Edits to a minibinder against anthranilate synthase

The target is an archaeal anthranilate synthase, possibly one domain of it.

Target sequence: MRVAIIDCYDSFTYNLYQLVGQLGSVPLPIPCDAPLAEVRDQDPERIILSPGPGTPDESGICRHVIREYAGSIPILGVCLGHQTIVQTFGGRICRMPVPVHGKTSSIVHTGEGIFSGIPSPFTATRYHSLMADPASLPPGFQVRAVSSDDHCIMAVTHPDLGLTGVQFHPESIMTPVGRILVKNFLEESRGGV

Starting binder sequence: YKKQIKELRKLLKELKKLGDKYPSNYVNLIILFTEAKIEKFQMYENGEIDERYMRKLIKKANKRIEDIYDYLAKYDKKLAKKVRKINKELLQ

A model of the two together, with the target as the first chain:
Amino acid sequence: MRVAIIDCYDSFTYNLYQLVGQLGSVPLPIPCDAPLAEVRDQDPERIILSPGPGTPDESGICRHVIREYAGSIPILGVCLGHQTIVQTFGGRICRMPVPVHGKTSSIVHTGEGIFSGIPSPFTATRYHSLMADPASLPPGFQVRAVSSDDHCIMAVTHPDLGLTGVQFHPESIMTPVGRILVKNFLEESRGGV
Amino acid sequence: YKKQIKELRKLLKELKKLGDKYPSNYVNLIILFTEAKIEKFQMYENGEIDERYMRKLIKKANKRIEDIYDYLAKYDKKLAKKVRKINKELLQ
Repeated sequence: MRVAIIDCYDSFTYNLYQLVGQLGSVPLPIPCDAPLAEVRDQDPERIILSPGPGTPDESGICRHVIREYAGSIPILGVCLGHQTIVQTFGGRICRMPVPVHGKTSSIVHTGEGIFSGIPSPFTATRYHSLMADPASLPPGFQVRAVSSDDHCIMAVTHPDLGLTGVQFHPESIMTPVGRILVKNFLEESRGGV
Repeated sequence: YKKQIKELRKLLKELKKLGDKYPSNYVNLIILFTEAKIEKFQMYENGEIDERYMRKLIKKANKRIEDIYDYLAKYDKKLAKKVRKINKELLQ
């Protein structure tokens, strides 16, 4: 399976690349400051939007990728990628009162979608100062997970558009279930017909 | 807090039935925050956290549930009325 990984220059994007390859797919890294045509040229079957520094406004082609491929192929946004998915459809991304820098949290979830077969709660790594505002989630988005430690939204889906966002880092060694989460994403049915 | 955990699980079932019938992110958030409360009560019962810390997290979850209910009441008054009784019992 061809998996485009839009690289927003996060220090852990290599872990995403390795994880996709270990699951038997072909990871295709594309810098977020590359032309959108490079994504089209790869003809991807899945898209992952990597973590990265900054805000969704600073995510390069991620917004354009989301707008072009939503509803046609599944997209997973990780950390910054999650925030960019939410903001692209009109959700607010706001500053946390207390940032999380390299800490784990307990994550409770609905058991649906990428969380199939995963215990609730589970432990995940977090690195972020921004979060999705729960009061402003756009139509069609569904909350799938929160942190039980600070109640921050940890996952959303838009089932009709094949969009999944996770605020935590499934690629981190301190997220033991991360392999299962990414495997479940890669095995999802394509959005649209 | 075993009795309170049992009561919260009953209310959670009612909320989940309502959310299945009337899909809403506000109901989903209330459900997830209620599950977070149950986890923290259970952690206390298991000796994993002390009572002071558990009560602090419960108080935060109750505030989140109240805030989300207030938003729901602003945008969908019919659904908010259906949630109201369940929501008040969840804030214990």

All structures and binding outcomes here are predicted, not measured.

In trial 1, D20K/N87L greatly boosts predicted binding. Neither binder position, in helices 1 and 4 respectively, holds a steady contact with the target before or after, so contacts do not explain the gain. Both edits carry forward into the running best.

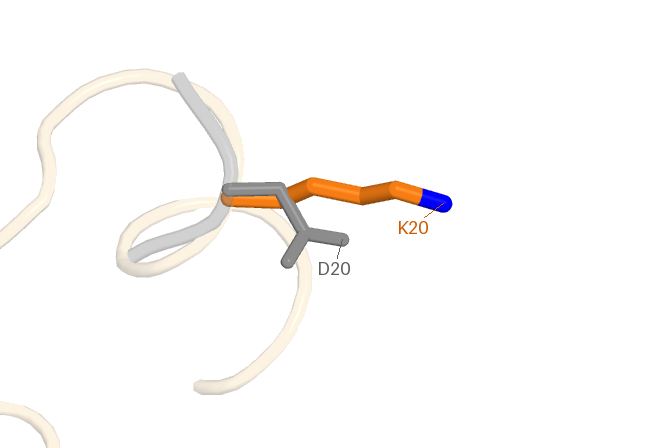
D20K, with the old side chain gray and the new one orange; target residues, blue in close-ups, are too distant to appear here. Dashes in these pictures mark polar contacts in a single prediction; the text goes by what most predictions agree on, which may be fewer bonds.

Trial 2, N28T/K37R/K77P: predicted binding improves markedly over the running best. In binder helix 2, N28 only grazes target V143, whereas threonine settles against it, plausibly because its methyl group suits valine. Binder N25 also gains packing with target V143, and binder L32 with target T110. Positions 37 and 77 have no lasting target contact. All three edits are kept, though none can take sole credit.

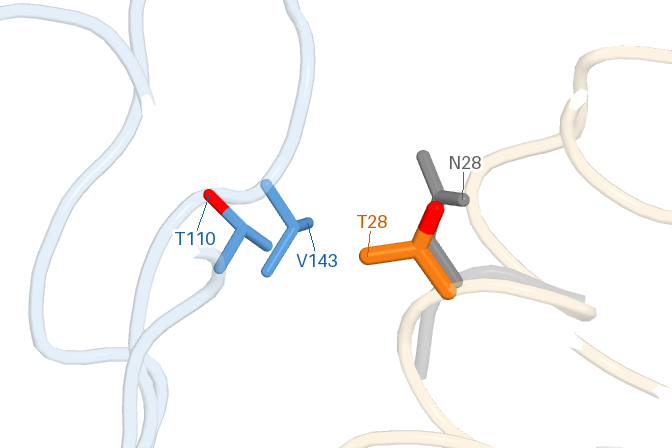
N28T beside target T110 and V143.

Predicted affinity after L29V/F33S, in trial 3, stands far below that of the running best. Valine preserves the contact with target V143. Serine hydrogen-bonds to target H151 but gives up the phenylalanine's contact with target V146. Elsewhere, binder Y26 gains contact with target A135, and binder E39 loses its hydrogen bond to target S148. Reduced nonpolar coverage may be the cost, but neither edit is tested alone.

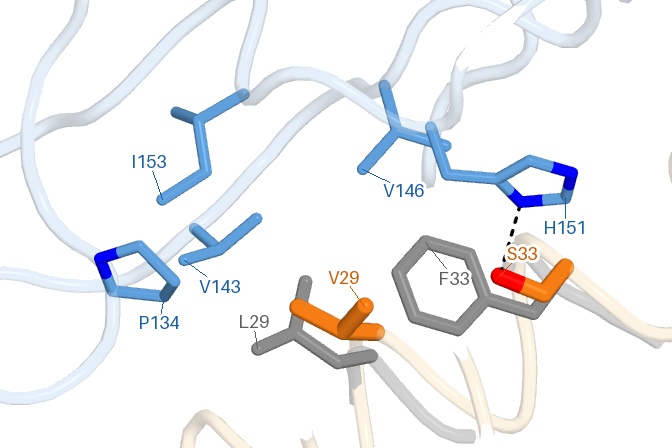
L29V/F33S with target V143, V146 and H151.

In terms of predicted binding, L29V/L32V/K40Q in trial 4 is a long step backward. In the running best, binder L29 rests on target V143, binder L32 nestles among target V108, H109, T110, A145 and V146, and binder K40 forms a salt bridge with target D149. The variant cannot be placed reliably. Valines may reach too short a distance, and glutamine lacks the bridge's charge.

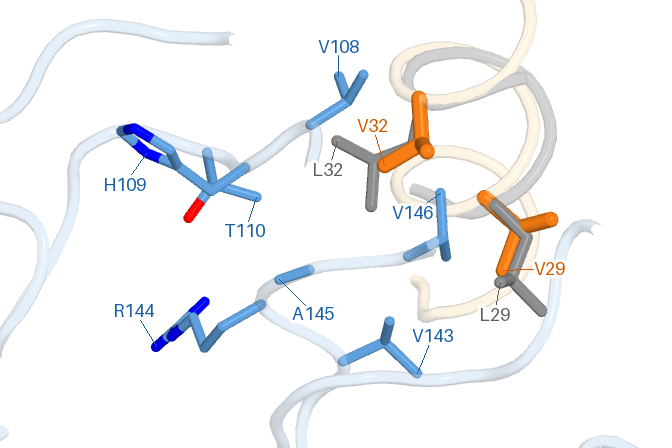
L29V/L32V overlaid on the earlier pose, near target V108, V143 and V146.

What Q42E/K60R/P77K does in trial 5 is leave predicted binding about as it was. In binder helix 3, arginine retains the lysine's packing against target H151 and adds a hydrogen bond to the backbone of target D149, without evident benefit. The other two positions do not steadily engage the target. The return of K77 hints that proline is dispensable there. The running best is unchanged.

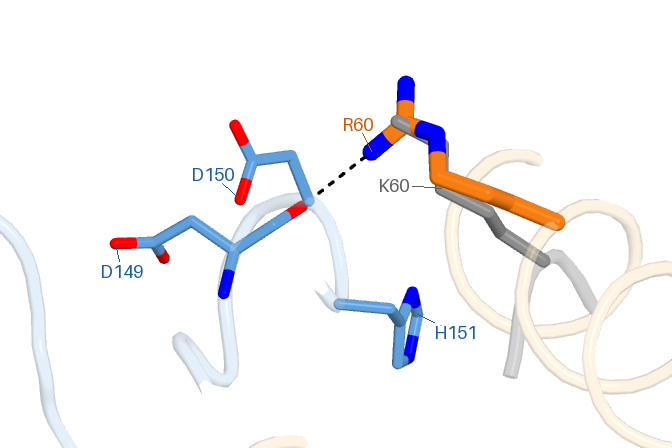
K60R beside target D149, D150 and H151.

The reading on N25F, in trial 6, is a large predicted loss in affinity. Binder N25, in helix 2, hydrogen-bonds to the backbone of target F141 and V143 and lies against target Q142 and V143. Phenylalanine yields no dependable binding mode. Its ring cannot make those bonds and is much bulkier, either of which could explain the loss.

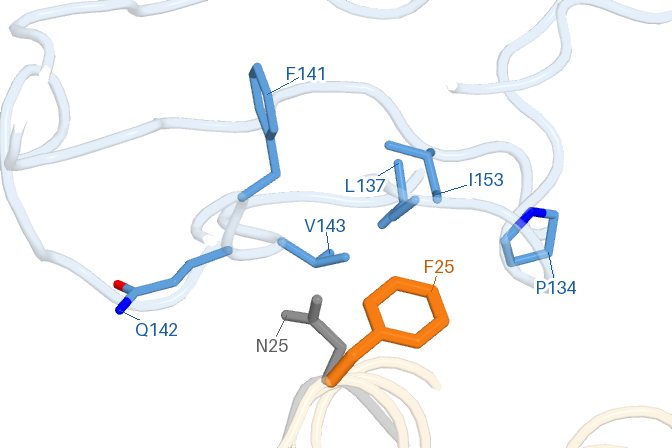
N25F overlaid on the earlier pose, near target F141, Q142 and V143.

In trial 7, L32K/E35L sharply reduces predicted binding. Binder L32 fills the largely nonpolar patch around target V108 and V146, while binder E35 only brushes target V108 and H109. The variant's placement is uncertain. Burying a lysine charge is the likelier problem, although the edits are not separated.

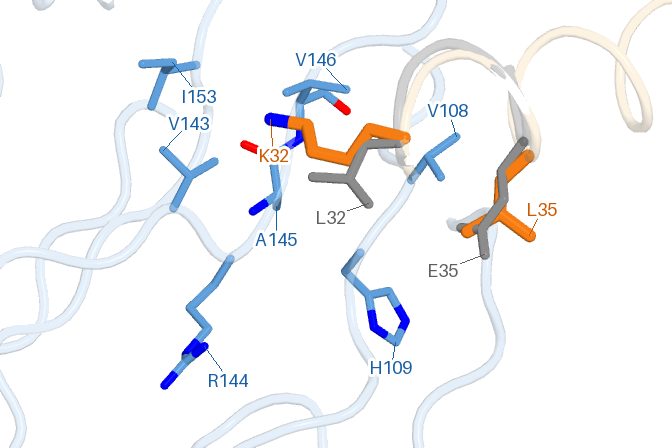
L32K/E35L overlaid on the earlier pose, near target V108, H109 and V146.

Trial 8, L32Y/Y71V: predicted binding deteriorates severely versus the running best. Tyrosine brings a rigid ring with a polar tip to the leucine's patch, while valine removes the helix 3 ring that leans on target A135. No trustworthy complex emerges, so crowding at one site and lost reach at the other remain inferences.

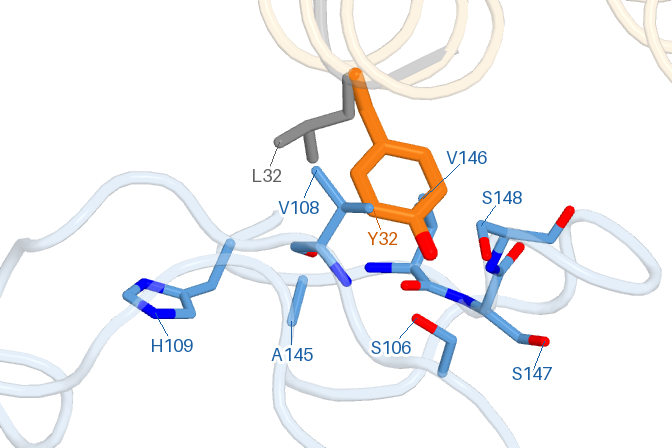
L32Y overlaid on the earlier pose, near target V108, A145 and V146.

Predicted affinity after Y53E, in trial 9, stands above that of the running best. This helix 3 position has no steady target contact as either tyrosine or glutamate. The gain belongs to this one edit, but the interface offers no explanation. Y53E is carried forward.

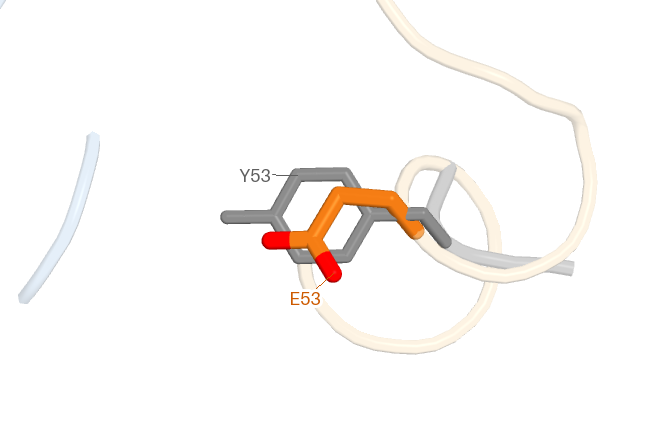
Y53E, with no target residue near enough to draw.

For predicted binding, N25L/A36I in trial 10 is a major setback. Leucine is close to asparagine in size, but its side chain cannot hydrogen-bond to the backbone of target F141 and V143. Isoleucine adds branched bulk where binder A36 sits against target S148. Either change could be why the variant finds no convincing position on the target.

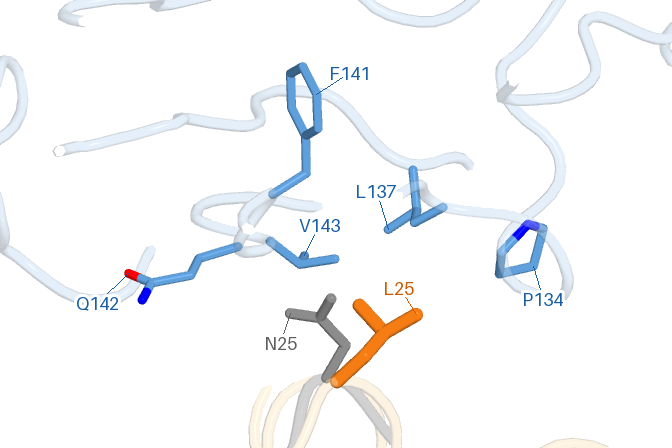
N25L overlaid on the earlier pose, near target F141, Q142 and V143.

The effect of L32F/K40T, in trial 11, is to reduce predicted binding greatly. Phenylalanine stays nonpolar, but its flat ring may fit between target V108 and V146 less well than leucine. Threonine is short and neutral, whereas binder K40 hydrogen-bonds to target S148 and pairs with target D149. The new contacts are too uncertain to describe.

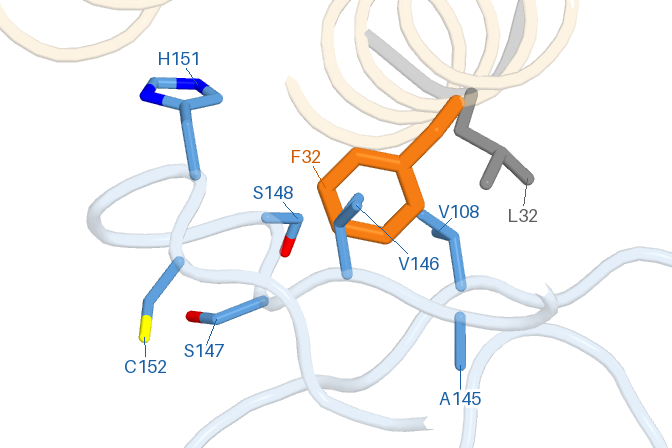
L32F overlaid on the earlier pose, near target V108, A145 and V146.

For E39Y, in trial 12, the prediction is no real difference in affinity. Binder E39, in helix 2, hydrogen-bonds to target S106 and S148 and touches target P121. Tyrosine loses the S148 bond, keeps the other contacts and adds packing against S106, apparently an even trade. The edit is not kept.

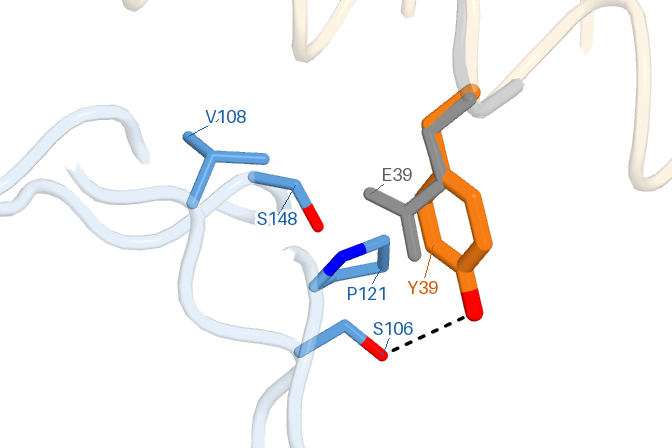
E39Y with target S106, P121 and S148.

In trial 13, N25D strongly reduces predicted binding. The original amide bonds to the backbone of target F141 and V143; the variant has no reliable placement. Aspartate has almost the same shape but is charged and cannot donate a side-chain hydrogen bond, suggesting that size alone does not satisfy this site.

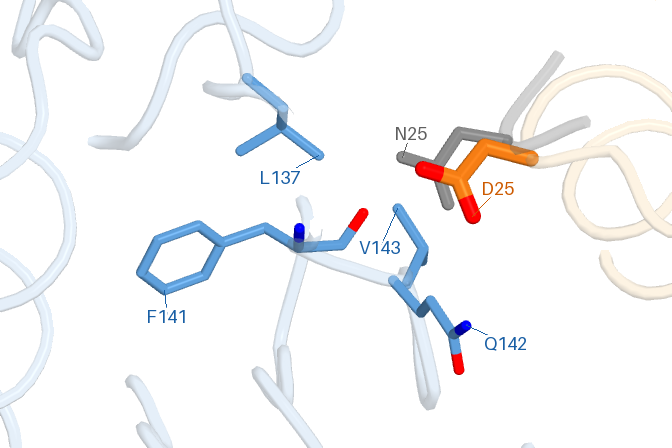
N25D beside target F141, Q142 and V143.

Trial 14, T28E/K40T: predicted binding falls far behind the running best. Glutamate puts a charge where binder T28 meets the nonpolar target V143, and threonine again removes the salt bridge to target D149. The variant's binding mode is unresolved. Every trial replacing binder K40 fares badly, but each also alters another contact residue.

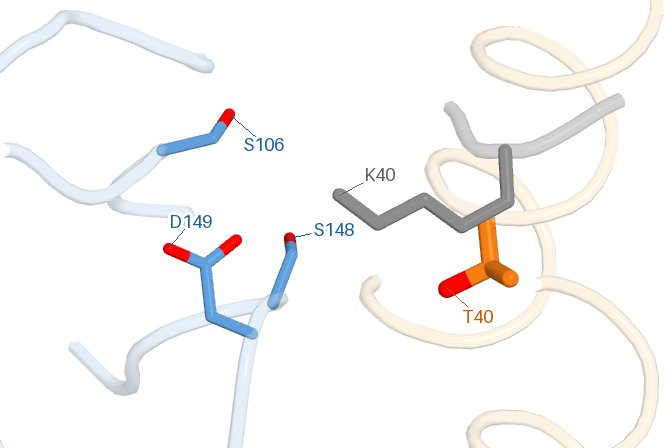
K40T with target S106, S148 and D149.

Predicted affinity after Y26F/L32F, in trial 15, lies far below that of the running best. Binder Y26 only skims target P134 and A135, and the edit merely removes its hydroxyl. As in trial 11, a variant carrying L32F cannot be positioned with confidence, which points toward a poor fit in the leucine's patch without proving it.

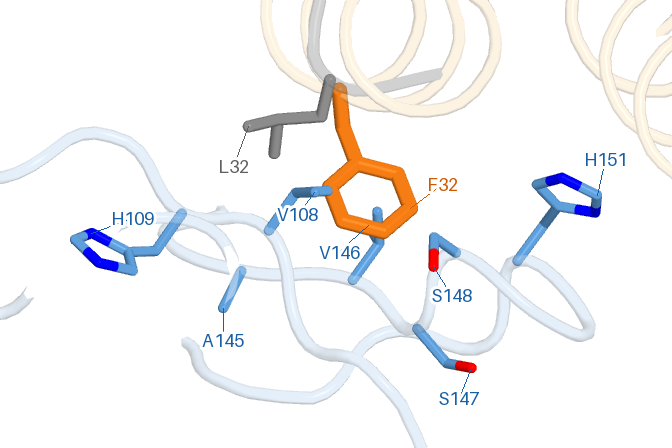
L32F overlaid on the earlier pose, near target V108, H109 and V146.

In terms of predicted binding, R9K/Q42E/K60R in trial 16 is a step backward. Binder R60 again keeps contact with target H151 and bonds to the backbone of target D149, while positions 9 and 42 make no lasting target contact. Unlike the trial 5 variant, this one has K9, E53 and P77, but contacts do not explain the different outcome.

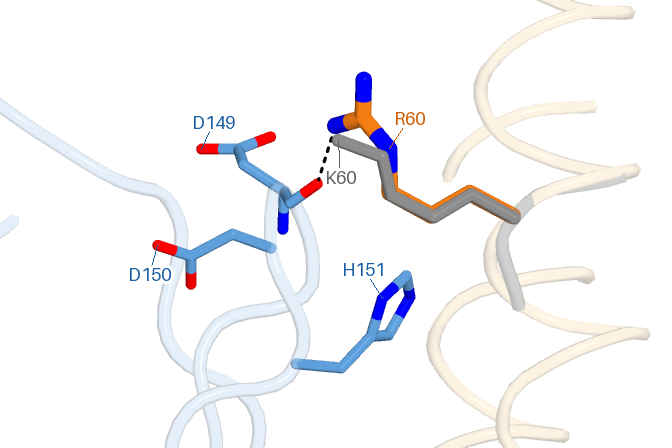
K60R with target D149, D150 and H151.

The reading on N25D/A61N, in trial 17, is a large predicted loss in affinity. Aspartate still lies against target Q142 and V143 and bonds to the V143 backbone, but the bond to target F141 disappears, consistent with the loss of a donor. Binder N61 replaces alanine's packing against target H151 with a hydrogen bond. Since N25D alone is very damaging, it may account for the result.

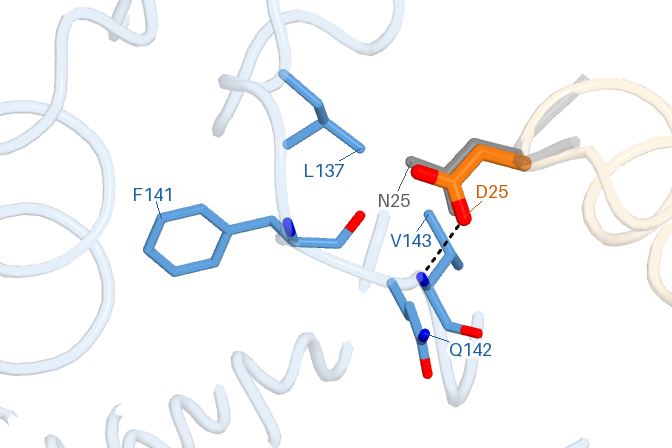
N25D with target L137, F141, Q142 and V143.

The best design overall comes from trial 9 and carries D20K/N28T/K37R/Y53E/K77P/N87L. It is predicted to bind far better than the starting design, with a confidently modelled interface.

Final binder sequence: YKKQIKELRKLLKELKKLGKKYPSNYVTLIILFTEARIEKFQMYENGEIDEREMRKLIKKANKRIEDIYDYLAKYDPKLAKKVRKILKELLQ

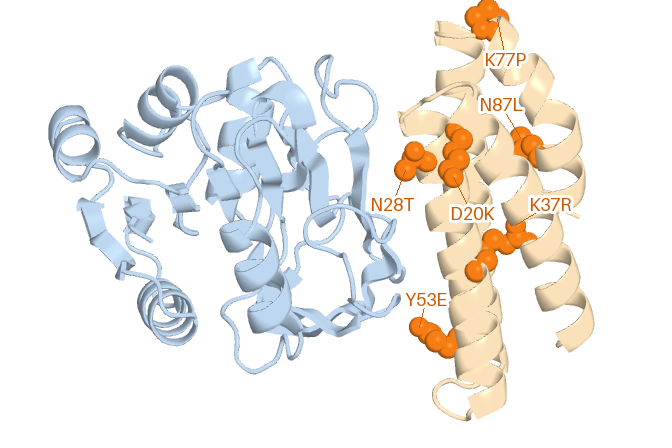
The final complex, with the target pale blue, the binder pale orange and side chains that differ from the start as orange spheres.

For this target, the predictions favor an interface carried by binder helix 2. The clearest preference is the neutral amide of N25, which bonds to the backbone of target F141 and V143. Leucine appears best at binder position 32, against target V108, A145 and V146, although its replacements always come with other edits. With the same caveat, the predictions favor uncharged packing from binder T28 and L29 on target V143, aromatic F33 on target V146 and H151, small A36 by target S148, and positive K40 opposite target D149. Binder position 39 accepts glutamate or tyrosine. Helix 3 lends support, with K60, A61 and R64 on target H151, and I68 and Y71 on target P134 and A135.

The changes to avoid are charge or nonpolar groups at binder position 25, charged, shorter or aromatic side chains at 32, and probably loss of the ring at 33 or the charge at 40. New hydrogen bonds around target D149 and H151 bring no evident reward, whereas edits outside the interface can improve predicted binding substantially.